The target was the Thoeris protein ThsB TIR-like domain-containing protein from Cohnella.

Target sequence, whose residues carry no prefix: MKLTNQLHRHYNLYLSCAWNYNSMNKDLHDLLGAREDFRYRSIYLSPQHAVFQTNDERKIYESIRSKIKFCDAVIMLCGVYSNYSRWINKEIIACKDELNIPLIAVQRFDANRTSQVMKENADVIVNWQADEIIAAIIQHANKK

Starting antibody Fv, with heavy (H:) and light (L:) chains each numbered sequentially: VH: EVKLLESGPGLVAPSESLSITCTISGFSLKKRGVSWIRQPPGKGLEWLGVIYRLGRKDFNSLFKSRLSITRDNSKSQVFLEMDSLQTDDTAMYYCAKLEYGRGFKYWGQGTSVTVSS VL: EIVMTQSPKFMSTSIGDRVNITCKATQNIYEYLTWYQQKPGQSPQALIFLASKRFTGVPARFTGSGSGTDFTLTINNVKSEDLADYFCLQNYLAPLTFGSGTKLEIK

Here is the predicted structure of the unmutated complex.
């Protein structure tokens, strides 16, 4: 009953910049889109955004924080850290230190690729399964 | 102000068990995890394990079979238990606060544990 | 497990000098490297996080650099109070591992 009503809610989801790796944001949308009863809007900063061409750490942080501020949850991809670690660290700080927004970590790869910083900060770590991801979003986004 | 304080037995006989309590103030165990680290005399630091803010745990594989980490959130305490102590377990034992993936900023003063007959 | 190889093990320097201490990781740890100072009889004190960022209150003469596998702590204009052991920590993957340490002495 309660879960069914919360499935009809429209969720604003911040997608970590790591989801741009190898078109994995498309894979996430395909996975979640197969569930017609789950409705969401995705929010993110493209790696081609002009802010990423600055070394001003404060401006980078404020750009990330301004996007996360309006979201119900932050969706992180475990195991992708290459050129994204700088941004991932700022996403985590904005989410957990300043804004208190739920952080949902998705293990699409081998669990041994899930970093210490993700384990320290995630509200939940879920597998690459639509039902697990959706349930985590609903459970954590509806806490007040 | 964040504070951590370790309390332990001081002296332990070989093959016995160790229990250390970390009492914290200035933060909530529901919001931040705690790691345990030790330092044998004149040697470097060894990470033992961690309890995360949601109760999940990780252990150093070298110690995993004899370590237990638990907590009591209402008492603001984290507990380290280690079985089957030997003389090479003699060390200063620290607890330290997790810092959003920034390593450990806040450490306790440590408690010395000597394993001797 | 990720092994952190720290060098040098021992260094003797003069007040006013520049000192470099290095840590090498056995695999890519990106920027998840923290530097510590430990004075005799004290708990470790954090200096640098995320390879290059100073903790609040740490003097500007301490700088960190590097990413991936090769990291350096630089102490500019060494002062007498910098007499200590220095350690790196990788905090990318559990088990977390420390470098073996560098003992810095002042001539």
């Amino acid at each position: 009953m309660k879960l069914t009503n919360q499935l009809h809610r429209h969720y604003n989801l911040y997608l970590s910049c790591a989801w741009n790796y190898n078109s994995m944001n498309k894979d996430l949308h395909d996975l979640l889109g197969a569930r017609e009863d789950f409705r969401y809007r995705s929010i993110y900063l493209s790696p081609q955004h002009a802010v990423f061409q600055t070394n001003d750490e404060r401006k980078i942080y404020e750009s990330i924080r301004s996007k996360i501020k309006f979201c119900d949850a932050v969706i992180m991809l475990c195991g992708v850290y290459s050129n994204y670690s700088r941004w991932i660290n700022k996403e985590i700080i904005a989410c957990k230190d300043e804004l208190n927004i739920p952080l949902i970590a998705v293990q699409r790869f081998d669990a041994n690729r899930t970093s210490q910083v993700m384990k320290e900060n995630a509200d939940v770590i879920v597998n690459w399964q639509a039902d697990e991801i959706i349930a985590a979003i609903i459970q954590h986004a509806n806490k007040k | 102000e964040v504070k951590l304080l370790e309390s332990g037995p001081g002296l332990v006989a070989p093959s016995e068990s160790l229990s250390i309590t970390c009492t914290i103030s200035g933060f909530s165990l529901k919001k931040r995890g705690v790691s345990w680290i030790r330092q044998p005399p004149g040697k470097g630091l060894e990470w033992l394990g961690v309890i995360y803010r949601l109760g999940r745990k990780d252990f150093n594989s070298l110690f995993k079979s004899r370590l237990s980490i638990t907590r009591d959130n209402s008492k603001s305490q984290v507990f380290l238990e280690m079985d089957s102590l030997q003389t090479d377990d003699t060390a200063m034992y620290y607890c330290a606060k997790l810092e959003y993936g920034r390593g450990f900023k806040y450490w306790g003063q440590g408690t010395s544990v000597t394993v001797s007959s | 497990e990720i092994v952190m190889t720290q060098s040098p093990k021992f260094m003797s320097t003069s007040i006013g000098d520049r000192v470099n201490i290095t840590c090498k990781a056995t695999q890519n740890i990106y920027e998840y490297l923290t530097w510590y100072q430990q004075k005799p009889g004290q708990s470790p004190q954090a200096l640098i996080f995320l390879a290059s960022k100073r903790f609040t209150g740490v003097p500007a003469r301490f700088t960190g650099s590097g990413s991936g596998t090769d990291f350096t702590l630089t102490i500019n204009n060494v002062k007498s109070e910098d007499l200590a052991d220095y350690f790196c920590l990788q905090n990318y993957l559990a088990p977390l591992t420390f470098g073996s340490g560098t003992k810095l002495e002042i001539k």

All structures and outcomes here came from computational prediction, and none was measured.

## Round 1: L:E31Q

The swap L:E31Q was predicted to weaken binding sharply. In CDR-L1, the glutamate had made a hydrogen bond to S85, on a target helix, whereas glutamine only grazed S85 and N89. Nearby, L:L50 lost its packing on N89, and L:K53 its salt bridge to E57. A carboxylate may have been a better partner for the serine hydroxyl than a neutral amide.

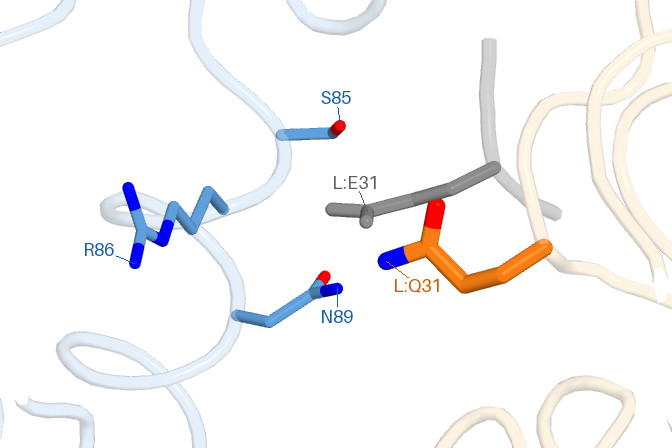
L:E31Q with target S85, R86 and N89; in the close-ups, old side chains are gray, new ones orange and target residues blue. These views use one predicted model apiece and draw its polar contacts as dashes; the discussion ignores those that don't recur across predictions.

## Round 2: L:E31S

The calculation disfavored L:E31S. Serine, short and uncharged, scarcely reached S85, and the hydrogen bond was again lost. Together, these rounds suggested that polarity alone was not enough here, and the glutamate stayed.

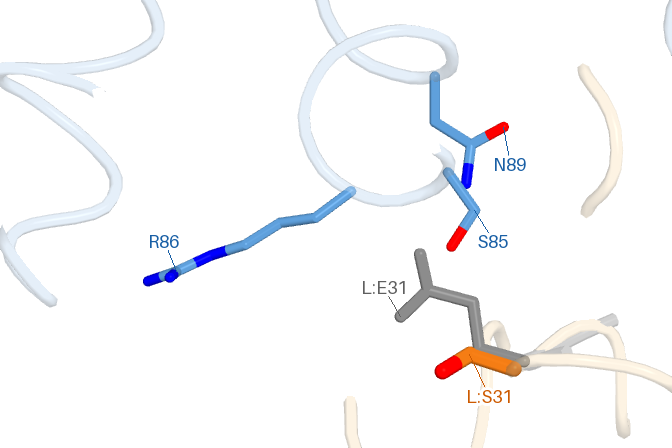
L:E31S with target S85, R86 and N89.

## Round 3: L:K53D

L:K53D was predicted to strengthen binding. This CDR-L2 lysine had paired with E57 but also sat near the like charge of K90. Aspartate formed a salt bridge with R86 instead, and H:R102 gained packing on N89. An acid probably suited a patch bearing both R86 and K90. This design became the parent sequence, the best so far and the base for further swaps.

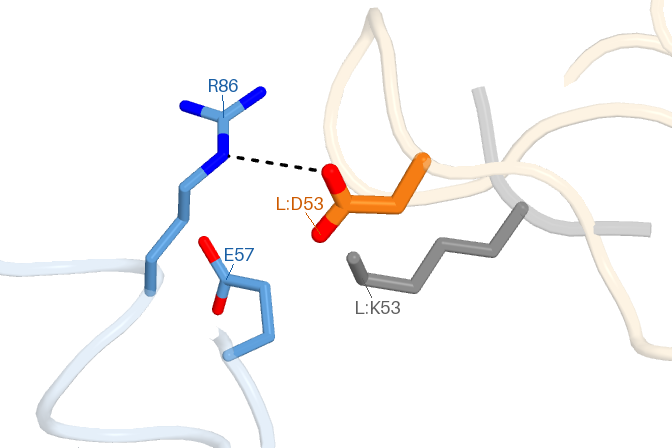
L:K53D with target E57 and R86.

## Round 4: H:D58E/L:S52D/L:Y92S

Together, H:D58E/L:S52D/L:Y92S were predicted to be neutral. H:E58 kept the salt bridge to K119, and L:D52 turned a hydrogen bond with R86 into a salt bridge. In CDR-L3, L:S92 preserved the backbone hydrogen bond to Q116 but gave up the ring's packing on Y81 and S115. L:L93 and L:A94 picked up contacts with R113, while H:Y52 stopped packing on Q116. Gains and losses may have cancelled, and the parent sequence stood.

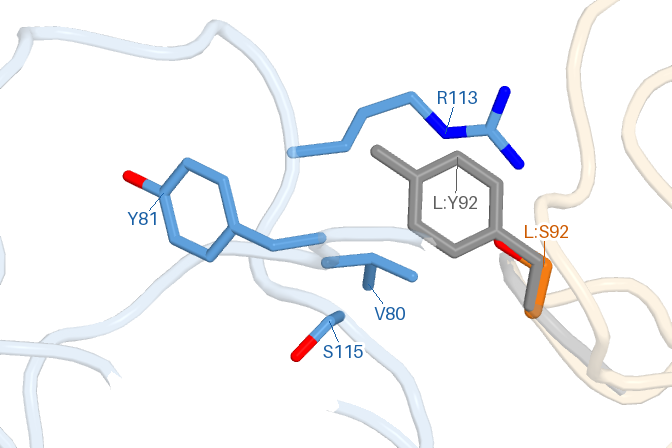
L:Y92S with target V80, Y81, R113 and S115.

## Round 5: H:L98I/L:S52T/L:Y92H

The combination H:L98I/L:S52T/L:Y92H was predicted to be deleterious. H:I98 packed on E120 as leucine had, but L:T52 lost the hydrogen bond to R86. L:H92 held on to Y81 and the Q116 backbone, though not S115. L:Y32 gained contacts with N89, while H:Y100 lost its backbone hydrogen bond there and its packing on I92 and I93. Losing that hydrophobic contact may have mattered, but no swap could be singled out, and all were dropped.

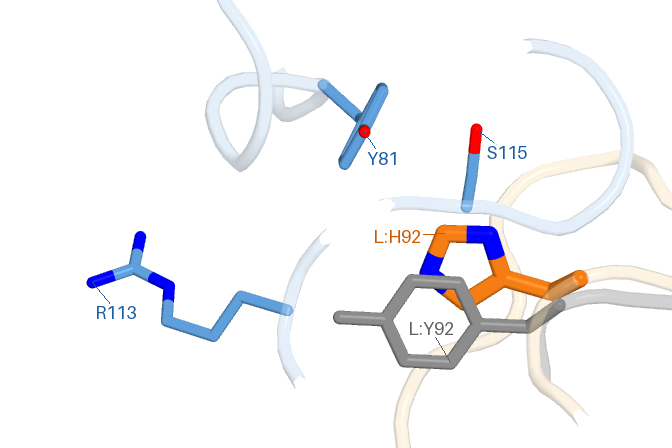
L:Y92H with target Y81, R113 and S115.

## Round 6: H:Y52N/H:R53F/L:N91D

The calculation favored H:Y52N/H:R53F/L:N91D. In CDR-H2, H:R53 had made a salt bridge with D123 and hydrogen bonds to the backbone of N121 and A122, but lay close to the positive K96. Phenylalanine instead packed across K96, E120, N121, A122 and D123. The smaller H:N52 kept packing on E120 but let go of Q116 and K119, and L:D91, like the asparagine, hardly met the target.

The H:D58 salt bridge to K119 and the H:G101 hydrogen bond to E120 also disappeared. Broad ring packing and relief of repulsion plausibly outweighed these losses, although the swaps were not tested separately. All three entered the parent sequence.

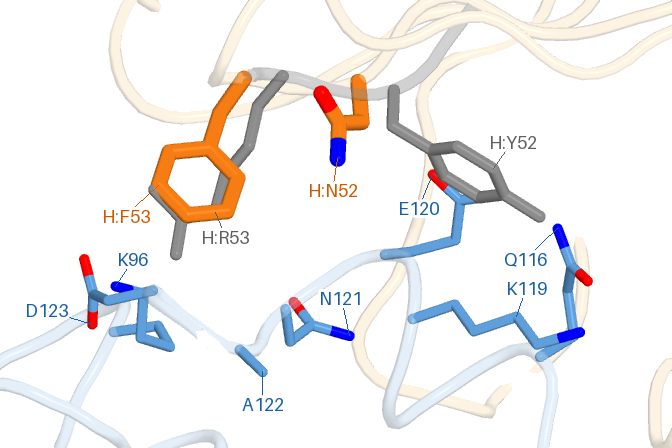
H:R53F/H:Y52N with target K96, Q116, K119, E120, N121, A122 and D123.

## Round 7: L:Y32T

A large weakening of binding was predicted for L:Y32T. The CDR-L1 tyrosine had rested against Y81 and V117. With threonine, the complex could not be modelled reliably, so there were no new contacts to interpret. The shorter side chain may have failed to span those target residues.

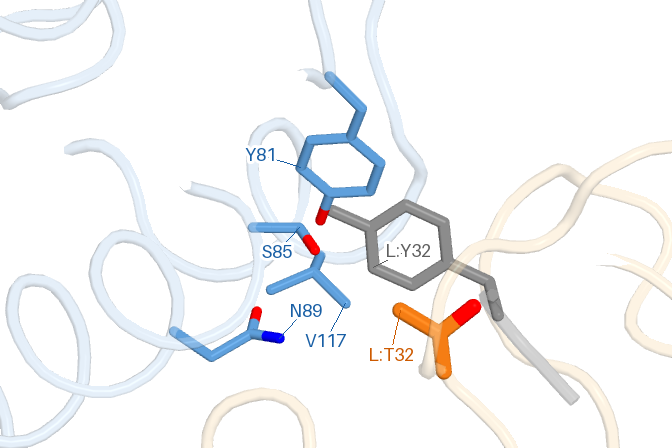
L:Y32T with target Y81, S85, N89 and V117.

## Round 8: L:Y32V

L:Y32V was strongly disfavored by the calculation. It too left the binder's placement uncertain. Valine is hydrophobic but about as small as threonine, which suggested that packing on Y81 and V117 depended on the ring's size and shape. The tyrosine remained.

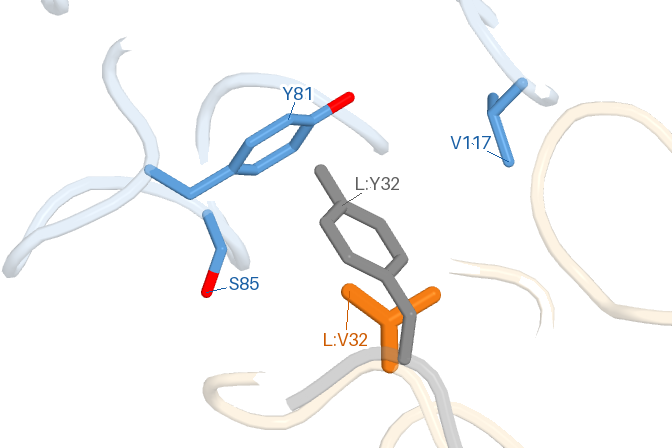
L:Y32V with target Y81, S85 and V117.

## Round 9: H:R32Y/H:Y100R/L:D91N

H:R32Y/H:Y100R/L:D91N was predicted to be beneficial. In CDR-H3, H:R100 preserved the tyrosine's packing on I92, I93, K96 and D97 and its backbone hydrogen bond to N89. It also replaced a hydrogen bond to D97 with a salt bridge, and added hydrogen bonds to N121 and the K96 backbone. Arginine seemed well suited, with a long stem for the isoleucines and a charged tip for the acid.

In CDR-H1, H:R32 had bonded to N121, whereas H:Y32 packed on D97 and hydrogen-bonded to it. H:K31 also engaged D97, and H:N52 reached the K119 backbone. L:N91, the original residue restored, remained marginal. The credit belonged to the set, which was carried forward as the parent sequence.

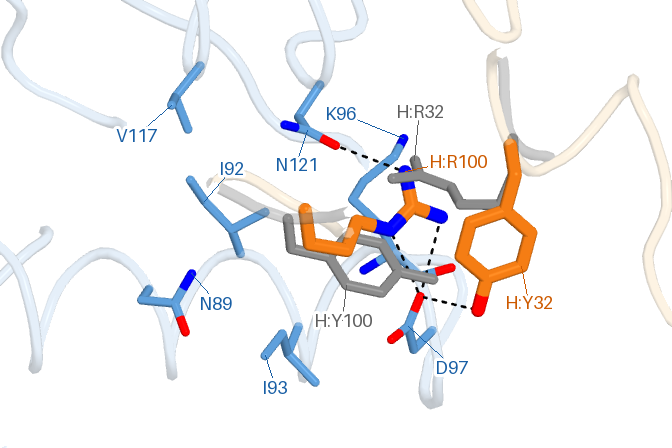
H:Y100R/H:R32Y with target N89, I92, I93, K96, D97, V117 and N121.

## Round 10: L:Y32S

Binding was predicted to weaken with L:Y32S. The tyrosine had covered Y81, S85 and V117, while serine made no lasting contact, and L:D53 lost its packing on R86. As with threonine and valine, a small side chain apparently could not stand in for the ring.

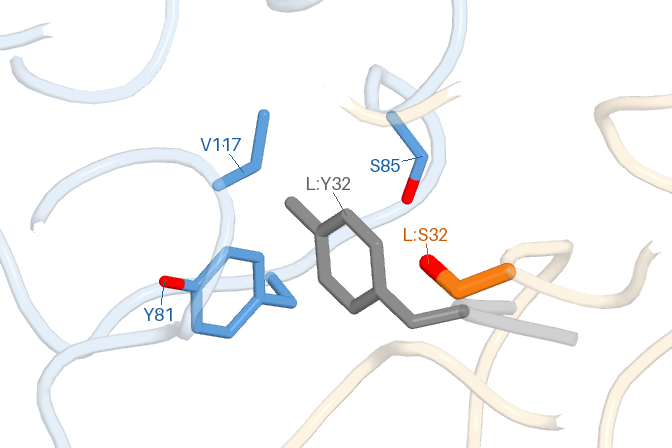
L:Y32S with target Y81, S85 and V117.

## Round 11: H:Y32N/H:V50Y/L:L50F

The prediction for H:Y32N/H:V50Y/L:L50F was essentially no change in binding. H:N32 only brushed D97, and H:K31 lost its hold there. H:Y50 packed on E120, which valine had hardly reached, and H:N52 moved its hydrogen bond from the backbone of K119 to that of E120. L:F50 reproduced the leucine's contacts with R86 and N89. Gains at E120 may have offset losses at D97, and the swaps were not kept.

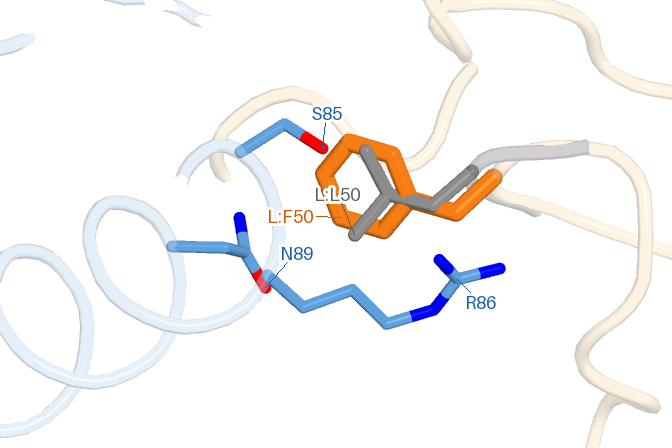
L:L50F with target S85, R86 and N89.

## Round 12: H:Y32R/L:Y92V/L:L93P

H:Y32R/L:Y92V/L:L93P was disfavored by the calculation. H:R32 traded the tyrosine's contacts with D97 for a salt bridge, while H:K31 disengaged. L:V92 retained the backbone bond to Q116 but lost Y81 and S115, and L:P93 only skimmed Q116, where leucine had lightly touched a longer stretch. L:D53 also lost packing on R86. New contacts from H:D58 and L:A94 to Q116, and from L:E31 to S85, apparently did not compensate. The parent sequence was retained.

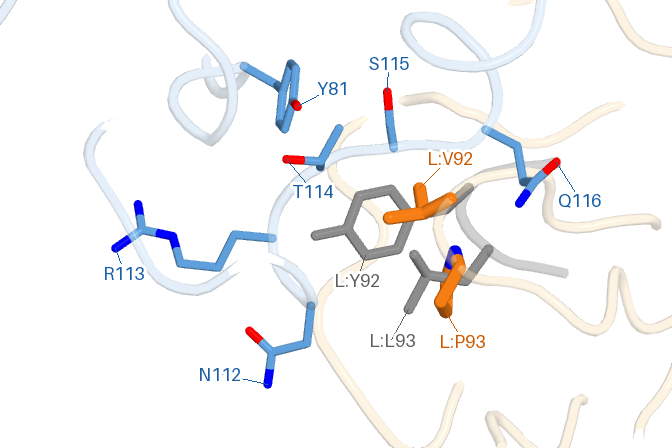
L:Y92V/L:L93P with target Y81, N112, R113, T114, S115 and Q116.

## Round 13: H:Y32A/H:L54I/L:Y92R

The set H:Y32A/H:L54I/L:Y92R was predicted to be highly deleterious. Before the swaps, H:Y32 had engaged D97, H:L54 had packed on D123, and L:Y92 had contacted Y81, S115 and Q116. The variant gave no dependable model of the complex and was discarded. Disturbing separate patches at once may have been too much, but the contacts could not identify a cause.

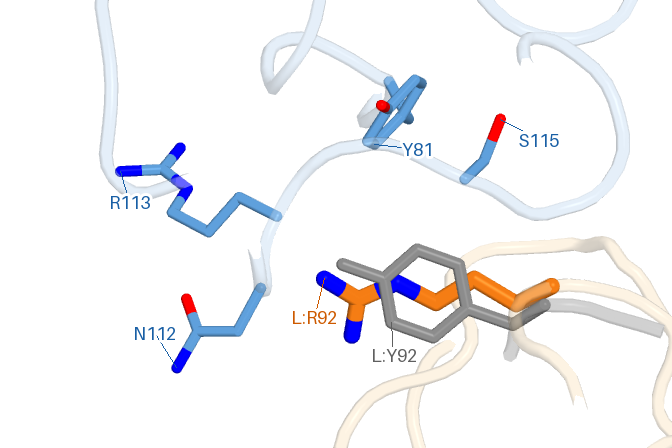
L:Y92R, overlaid on the parent's pose, with target Y81, N112, R113 and S115.

## Round 14: H:Y32K

On its own, H:Y32K was predicted to be neutral. Lysine replaced the tyrosine's hydrogen bond and packing on D97 with a salt bridge, while H:K31 left D97 and L:D53 lost packing on R86. The added charge pair thus seemed to bring no net gain, and tyrosine stayed. This also hinted, without proving it, that the light-chain swaps had been the liability in round 12.

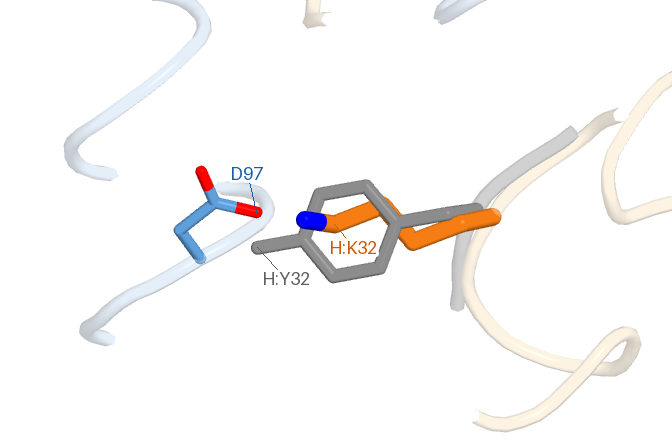
H:Y32K with target D97.

## Round 15: H:K31R/H:G101D/L:E31L

H:K31R/H:G101D/L:E31L was predicted to weaken binding greatly. The antibody settled into a different pose. H:R31 paired with D30, whereas the lysine had contacted D97. H:G101 had lain lightly against N89, V117 and N121, but the aspartate engaged R41 and S42. L:L31 packed on I43, K67 and F70, with the S85 hydrogen bond gone. Losing the glutamate, or crowding the glycine's space, might have disrupted the original fit. The swaps were not adopted.

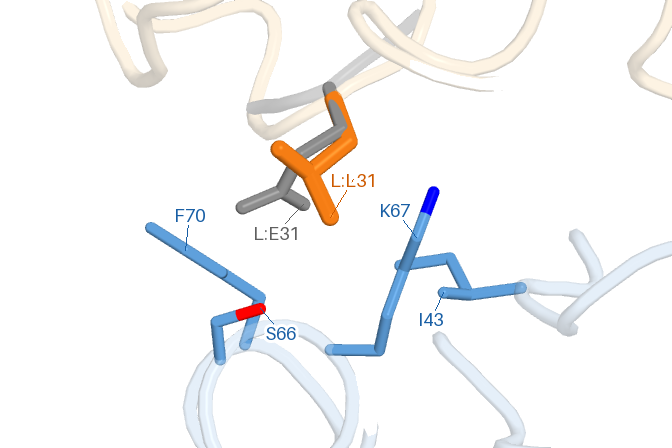
L:E31L, with the parent binder superimposed on the variant, and target I43, S66, K67 and F70.

## What the predictions favored

The best design was the parent sequence from round 9, carrying H:R32Y/H:Y52N/H:R53F/H:Y100R/L:K53D. It was predicted to bind far more strongly than the starting antibody, with a confidently modelled interface.

Final sequence: VH: EVKLLESGPGLVAPSESLSITCTISGFSLKKYGVSWIRQPPGKGLEWLGVINFLGRKDFNSLFKSRLSITRDNSKSQVFLEMDSLQTDDTAMYYCAKLERGRGFKYWGQGTSVTVSS VL: EIVMTQSPKFMSTSIGDRVNITCKATQNIYEYLTWYQQKPGQSPQALIFLASDRFTGVPARFTGSGSGTDFTLTINNVKSEDLADYFCLQNYLAPLTFGSGTKLEIK

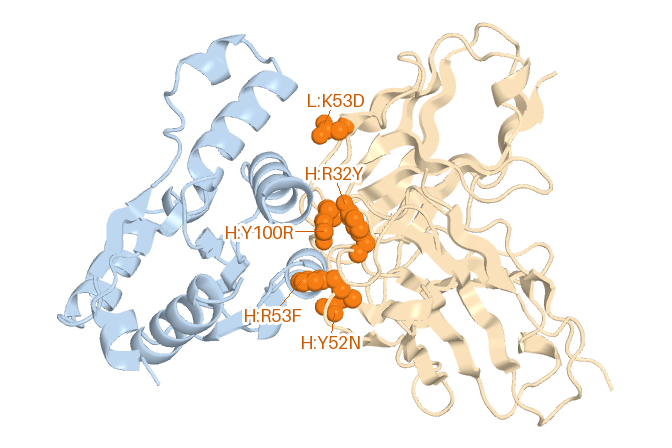
The final complex, with the target pale blue, the binder pale orange and side chains that differ from the start as orange spheres.

On the light chain, the predictions favored a large aromatic residue at L:32, against Y81, S85 and V117, glutamate at L:31 for S85, and an acid at L:53 for R86. These preferences had the firmest support, since they came from single swaps. L:Y92 contributed packing on Y81 and S115 and a backbone bond to Q116, though its ring was lost without net cost in one combination.

On the heavy chain, where gains came in groups, the favored design placed arginine at H:100 across I92, I93 and D97, and phenylalanine at H:53 on the surface formed by K96 and E120 to D123, beside a compact H:N52. At H:32, either tyrosine or lysine served as a partner for D97.

The predictions argued against shrinking L:Y32, neutralizing L:E31 or placing a positive charge at L:53, near K90. Extra salt bridges did not reliably help when packing was given up in the same design.